Mutating a minibinder against an L,D-transpeptidase

A tryptophan on a β-strand offered its broad aromatic ring to the binder at this site, among neighboring leucines, a phenylalanine and a tyrosine. The target was an L,D-transpeptidase from Gammaproteobacteria, possibly a single domain of it, and the binder was a 64-residue miniprotein. Every structure and outcome described here came from a model's prediction, and none from an experiment.

Target sequence: MPIVEIEADWCNELSQPWILVTVATQTLSLITHGQIHQTYSISTSAFGLGCQQDSHKTPTGAHRIKRKIGHAAALGEIFEGRMPLGRCAPIVSLPVQAKQDLILTRIMWLEGLEIGINSGEGVDSYARYIYIHGTQEEGLLGQAASHGCVRMSNTAVVELFDLVNEGTFVYIGH

Starting binder: MSLEEKGIAVMYRVKAKFLLEQYELAKKEGNKEEAEKYRKQLKEVLKEFKEFLERVKNGEPVKF

Predicted starting complex, target first:
């Protein structure tokens, strides 16, 4: 990975959009030019915060969006193995669990930036498949109800996806 | 310090650490052009980080 391309983007990252995930309030804020542009209600892990593989916890610290997947997917379209299936899930607006914790609409796949904390063997957010993604369980947004990922409403995740690029900085904290 | 300010500070620390590691690797490999590039980028990042910390200390907005 050539550092030159990353360094140029990083020098301008805080003038570029970046994402703050605040677990205590279950919100995701898009920040531009040091100001909150938009705040979204989200769900992070019901099991709390943690970086260990198989913990089902939402990892903390500095990340970036490594991959964006789903540019042409329909709102509510189901993904399996990061592949769109061509069919959509019904959205559950009541605050109840659906039968499955489906991945819908868009995927922003996170890579940890803090070696030994959220990057590296046993603690690697990317290898753990930690995403920001749309959810069928929109009625549970605002509550910690996921299994590690950061979940958003389907309209919100489309909006966010269109406002950010691969390389966008993401900080996850309490 | 706010969570937003903490996130920005962590971003600067991660950038500086990465640039320092690349600088040291380039020096070890004898690649003077790459080493000088990373040294300049590290210097700029550290300058920006210092300016950021001063704005936080003075209660100023975190804009850049």

The binder's first helix made most of the starting interface. Its L3 lay against target L20, T22 and G173, while E4 and I8 met target W18. Further along, V10 rested on target Y171, M11 on target L14 and F169, and V14 and K15 on target W10. The binder's last residue, F64, reached target L14 from a loop. Each mutant was made from, and compared with, the best binder so far, called the working design.

1. F18P, L19F and Q22S together came out behind in the prediction. None of these first-helix residues had steadily contacted the target, yet the mutant could not be placed with confidence. Proline lacks the backbone NH that a helix uses for hydrogen bonding, so F18P may have distorted the binding helix.

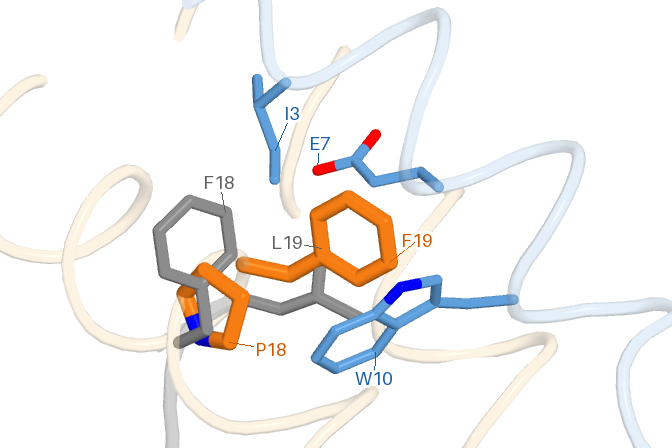
F18P and L19F laid onto the earlier pose, with old side chains gray, new ones orange, and target I3, E7 and W10 blue. Each close-up shows one of several predicted models, with close polar atoms joined by dashes; the text goes by what most predictions agree on, which may be fewer bonds.

2. K6S was expected to hurt. Binder K6 had only grazed target Y171, but with serine no reliable binding arrangement emerged. So light a contact hardly explained the loss, though serine's weaker preference for helices may have contributed.

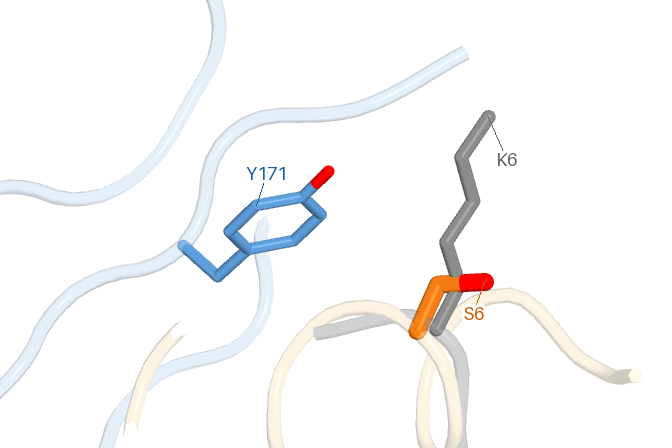
K6S beside target Y171.

3. With K37F, predicted affinity decreased. This second-helix lysine had just brushed target I3, and the mutant's position on the target was uncertain. The contacts gave no clear reason.

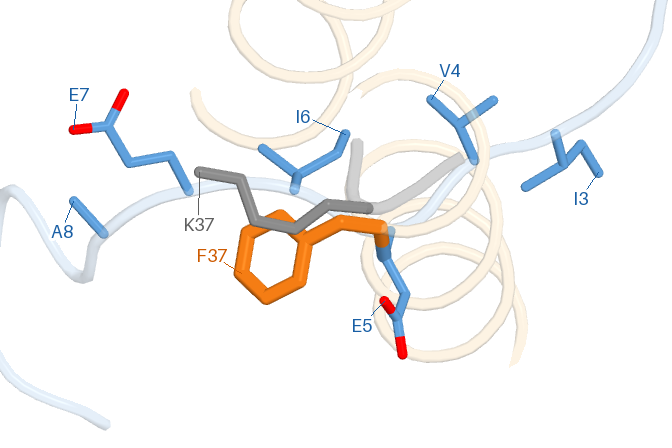
K37F with target residues I3 through A8.

4. K6R left the prediction about the same and was not kept. Arginine gave up the faint contact with target Y171 at no evident cost. Set beside K6S, this suggested that a long, helix-friendly side chain mattered more than that contact.

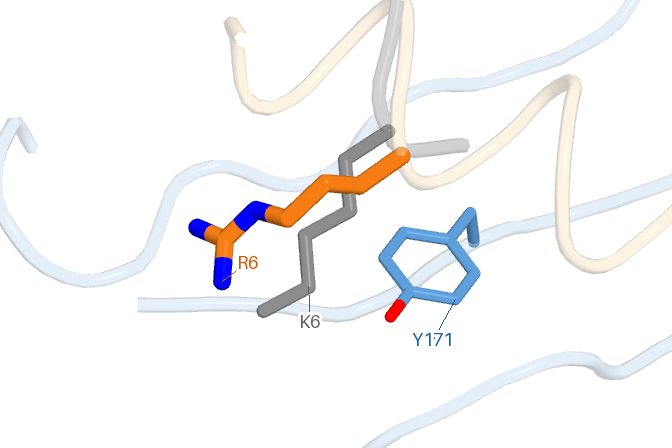
K6R beside target Y171.

5. V14A was computed to be strongly unfavorable. Binder V14 had nestled against target W10 and L113, and the alanine mutant yielded no dependable complex. Alanine lacks valine's two branching methyl groups, which probably filled an important hydrophobic space here.

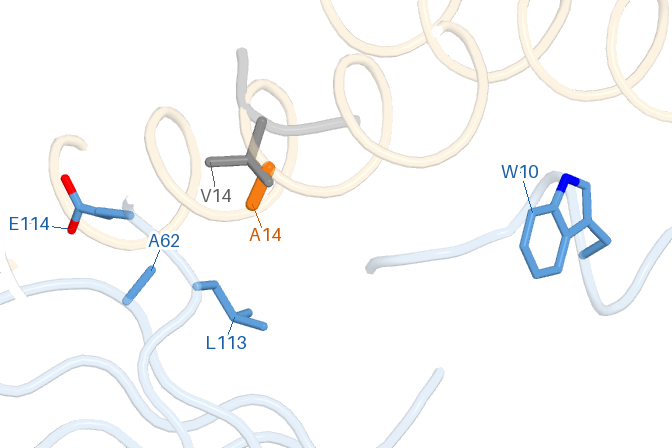
V14A among target W10, A62, L113 and E114.

6. L3I, E24K and F64Y came out ahead in the prediction, and all three entered the working design. Binder I3 retained leucine's contacts and added target Y171 and H174. Binder Y64 stayed on target L14, reached target I31, H33 and G34, and hydrogen-bonded to target W18; tyrosine can offer a polar hydroxyl without giving up ring packing. Position 24 had no lasting contact either way, so the other two mutations were the likelier contributors, though neither was isolated.

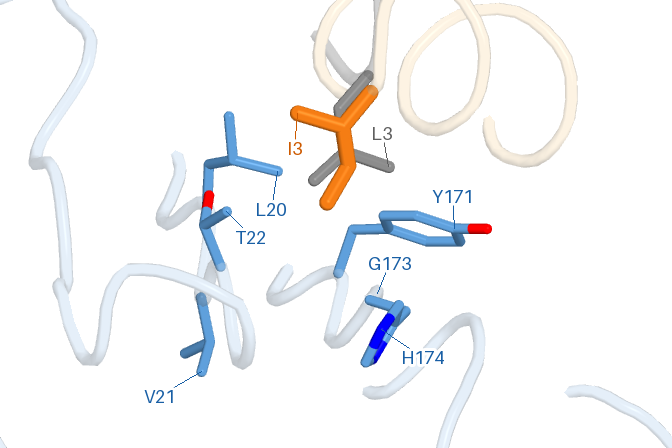
L3I with target L20, T22, Y171, G173 and H174.

7. For K6R, M11Y and Y64F, predicted affinity decreased sharply. Binder M11 had lain on target L14 and F169, Y64 had hydrogen-bonded to target W18, and K6 had skimmed target Y171. The mutant had no trustworthy placement, so the effects of a bulkier residue 11 and a missing hydroxyl at 64 could not be separated.

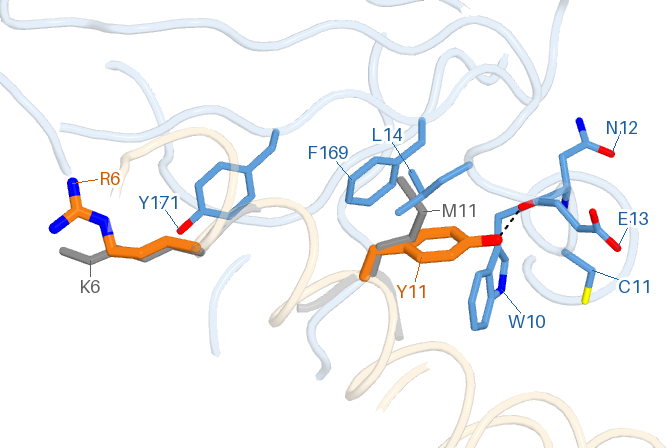
M11Y and K6R with target W10, E13, L14, F169 and Y171.

8. G7W, V10W and F18M fell far behind in the prediction. Binder G7 had sat close to target F169 and Y171, V10 on target Y171, and F18, by now, against target I6, E7 and W10. No convincing complex formed. Two tryptophans on the closely approaching face of the helix may have crowded it away from the target.

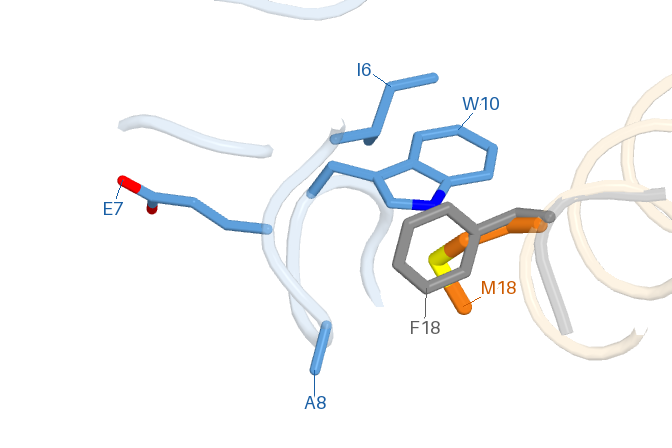
F18M laid onto the earlier pose, near target I6, E7, A8 and W10.

9. With E4L, K6R and M11Y, predicted affinity increased greatly, and this mutant became the working design. Binder L4 kept glutamate's contacts with target W18 and I31 and added target L20, plausibly because leucine suited this greasy patch better than a charge did. Binder Y11 took methionine's place on target L14 and F169, while R6 lightly met target Y171 and H174. Elsewhere, V14 gained target E114 and Y12 lost target L14. Mutant 7 had shared K6R and M11Y, so the contrast pointed to gaining L4, keeping Y64, or both.

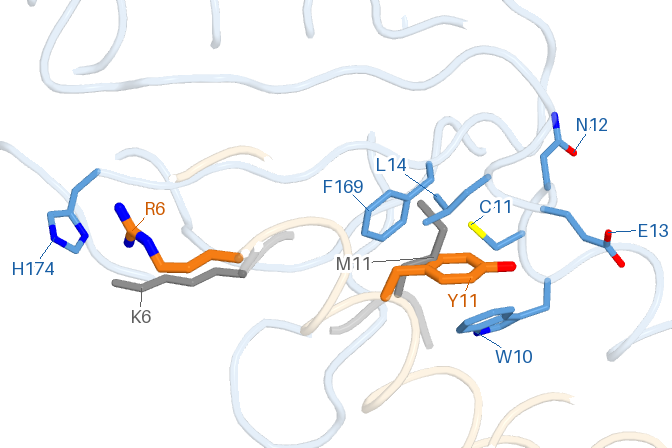
M11Y and K6R with target W10, E13, L14, F169 and H174.

10. I3A, Y11M and Y64F were expected to hurt badly. Alanine at 3 scarcely reached target L20 and T22 and lost target G173, and neighboring L4 also let go of target L20. Binder M11 still covered target L14 and F169, adding target W18. Binder F64 lay on target L14, H33 and G34, without the backbone hydrogen bond that Y64 had been making to the last of these. Looser packing at the start of the helix was one plausible cause.

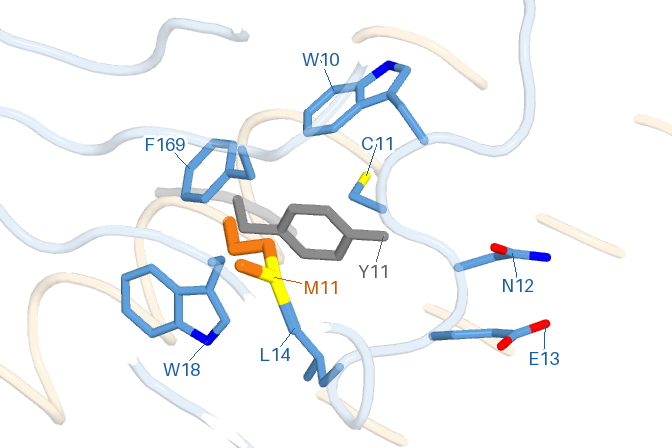
Y11M with target W10, L14, W18 and F169.

11. The combination of Y11V, Q41L and Y64F was computed to be very unfavorable, and the model found no secure way to seat it. Binder Q41, on the second helix, had made no regular contact. Valine may have been too short to replace tyrosine on target L14 and F169, but Y64F had also appeared in two earlier large losses.

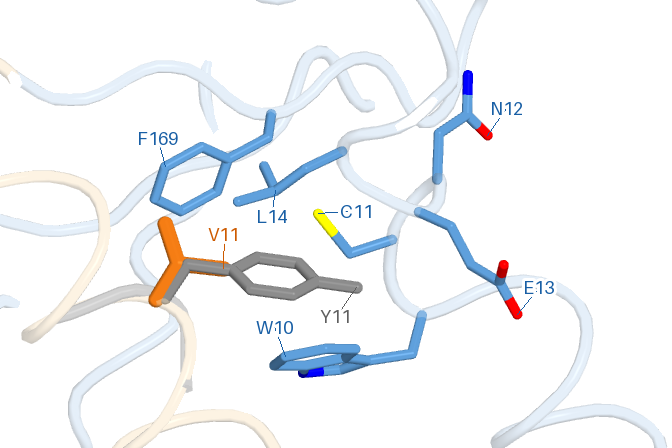
Y11V laid onto the earlier pose, near target E13, L14 and F169.

12. V10W, F18R and Q22R came out behind in the prediction, and the binder shifted. Its new tryptophan spread over target A62, E114, F169 and Y171, and R22 formed a salt bridge with target E13. Binder R18 left phenylalanine's patch around target W10 and hydrogen-bonded to the backbone of target G167, close to the like charge of target R64. Meanwhile L4 lost target I31, and I8 and Y11 lost target L14. The new contacts apparently did not repay the disturbed ones.

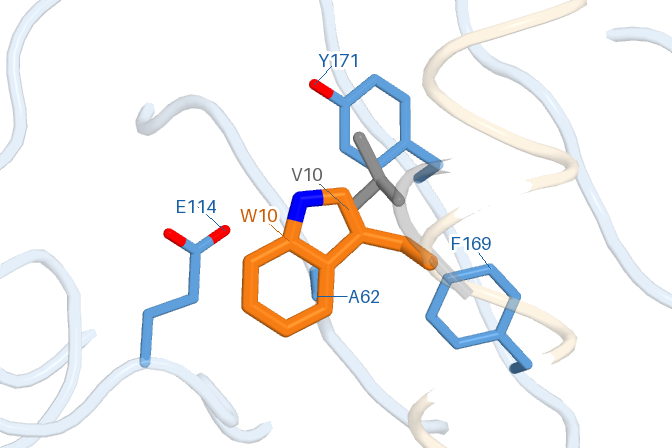
V10W among target A62, E114, F169 and Y171.

13. K15Y, K37Q and V62L brought a large decrease in predicted affinity. Binder K15 had leaned on target W10, V62 in the terminal loop had grazed target G34 and Q35, and K37 had no consistent partner. Position 15 was thus the most engaged, but without a reliable model of the complex the cause stayed open.

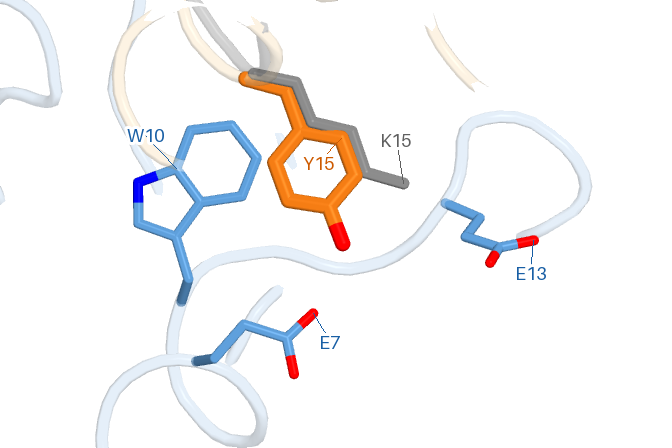
K15Y laid onto the earlier pose, near target E7, W10 and E13.

14. V10A was expected to help and joined the working design. Alanine still rested on target Y171, while binder R6 settled against that same ring and V14 gained target A62. The smaller side chain probably let the helix sit more snugly, and alanine also favors helices more than valine does. The same substitution had been costly at position 14, showing how much depended on the local space.

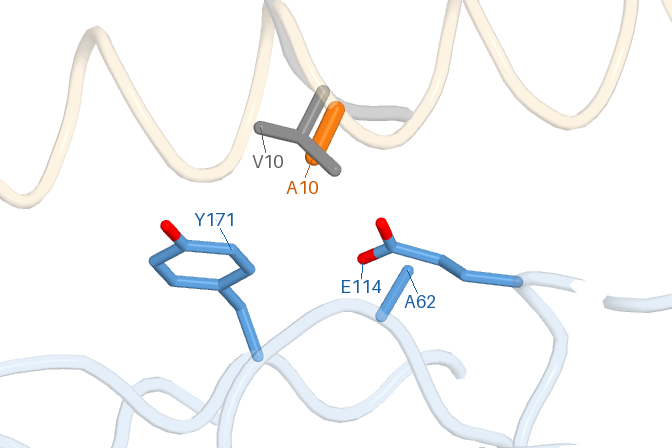
V10A with target A62, E114 and Y171.

15. Y11K, E34Y and Y64T were computed to be unfavorable. In the working design, Y11 now packed against and hydrogen-bonded to target E13. Lysine lay along target L14, W18 and F169 but, despite its opposite charge, did not pair with that glutamate. Binder T64 kept target H33 and lost target L14, while second-helix position 34 remained marginal. Binder I3 and V14 also shed contacts, suggesting a general loosening.

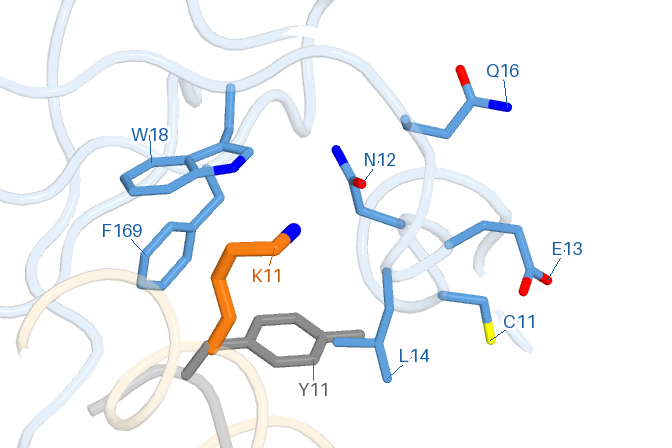
Y11K with target E13, L14, Q16, W18 and F169.

16. Predicted affinity decreased with I8K, Y11M and V62S. Binder K8 kept target W18 and hydrogen-bonded to the backbone of target G34, but lost target L14. Binder M11 packed broadly without the bond to target E13, S62 stayed peripheral, and V14 lost target A62 and E114. A charge in isoleucine's hydrophobic place may have been costly, as may the loss of the ring at 11.

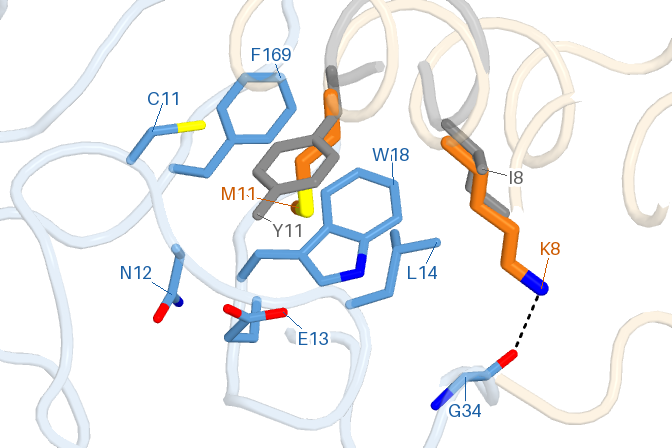
Y11M and I8K with target E13, L14, W18, G34 and F169.

17. L4F, R6Q and Y11F came out about level in the prediction and were not carried forward. Binder F4 covered target W18, L20 and I31 as leucine had, and Q6 stayed on target Y171. Binder F11 lost the hydrogen bond to target E13 but preserved the packing and added target W10. Unless the mutations offset one another, the ring at 11 mattered more than its hydroxyl, and position 6 needed no charge.

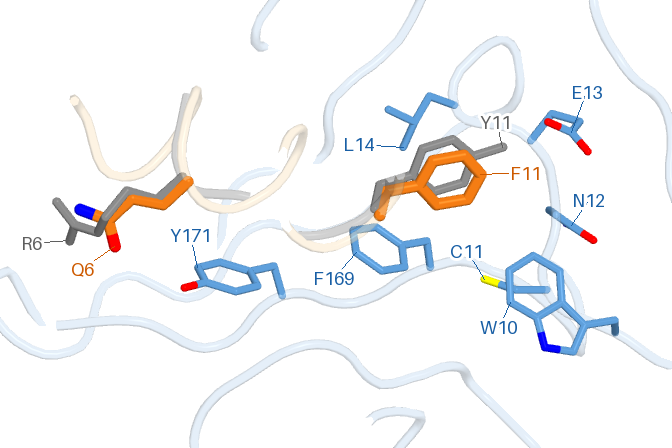
Y11F and R6Q with target W10, E13, L14, F169 and Y171.

18. Y38R left predicted affinity essentially unchanged, and the working design stood. On the second helix, arginine lay against target I6, which tyrosine had only brushed. Firmer contact at this edge seemed to be worth little.

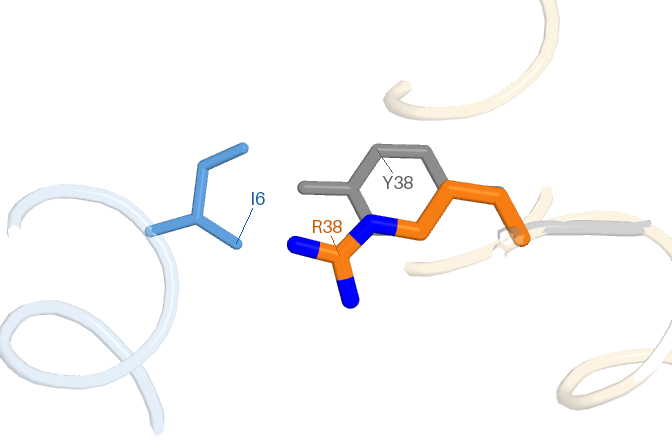
Y38R beside target I6.

19. A10V, F18L and Y64E were expected to hurt. Binder V10 still met target Y171, but R6 lost its packing there, reversing a gain of mutant 14. Binder L18 stayed on target W10, whereas E64 only skimmed target L14, S15, H33 and G34. Both the restored bulk at 10 and the exchange of a packed ring for a charge at 64 may have contributed.

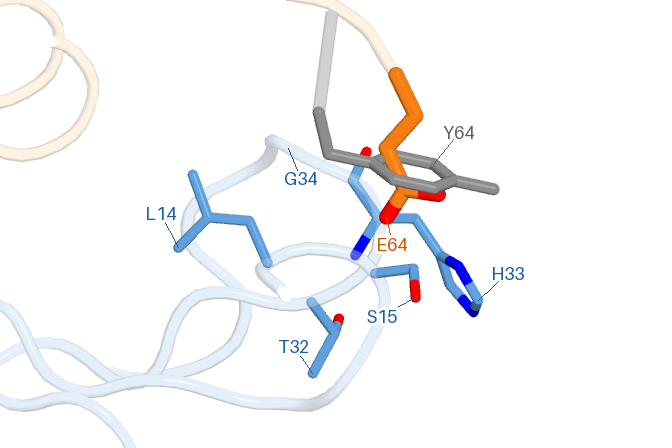
Y64E with target L14, S15, T32, H33 and G34.

Mutant 14 was the best design overall. Carrying L3I, E4L, K6R, V10A, M11Y, E24K and F64Y, it came out far ahead of the start in the prediction, with a confidently modelled interface.

Final binder: MSILERGIAAYYRVKAKFLLEQYKLAKKEGNKEEAEKYRKQLKEVLKEFKEFLERVKNGEPVKY

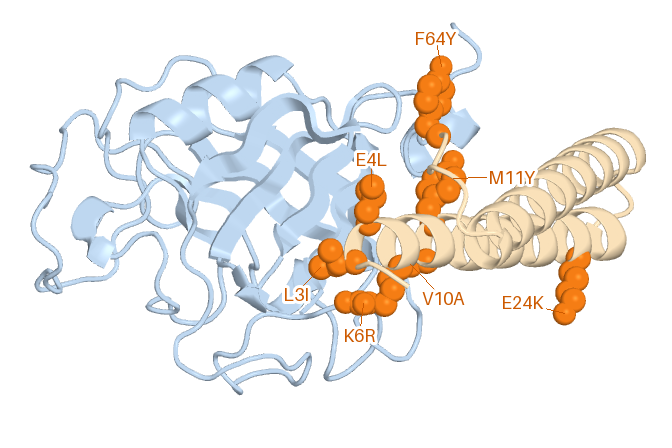
The final complex, with the target pale blue, the binder pale orange, and side chains that differ from the start as orange spheres.

The predictions favored a binder with one largely hydrophobic helical face, matched in size to the target's surface. Binder I3 covered target L20, T22, Y171 and G173, a large nonpolar residue at 4 covered target W18, L20 and I31, and I8 bridged target L14 and W18. Beside target Y171, they favored a long side chain at 6 and alanine at 10, with glycine retained at 7. An aromatic ring at 11 suited target L14 and F169, while V14, K15 and F18 gathered around target W10, with K15 also forming a salt bridge to target E13. Tyrosine at 64 completed the interface on target L14 and H33. Every mutant that replaced it fell behind, although always alongside other mutations.

The clearest single-mutation preferences at the interface were alanine over valine at 10, valine over alanine at 14, and lysine or arginine over serine at 6. Phenylalanine at 37 was also disfavored, for unclear reasons. More tentatively, the predictions argued against shrinking position 3, putting charges at 4, 8, 11 or 64, crowding 7 and 10 with tryptophan, or placing proline in the binding helix.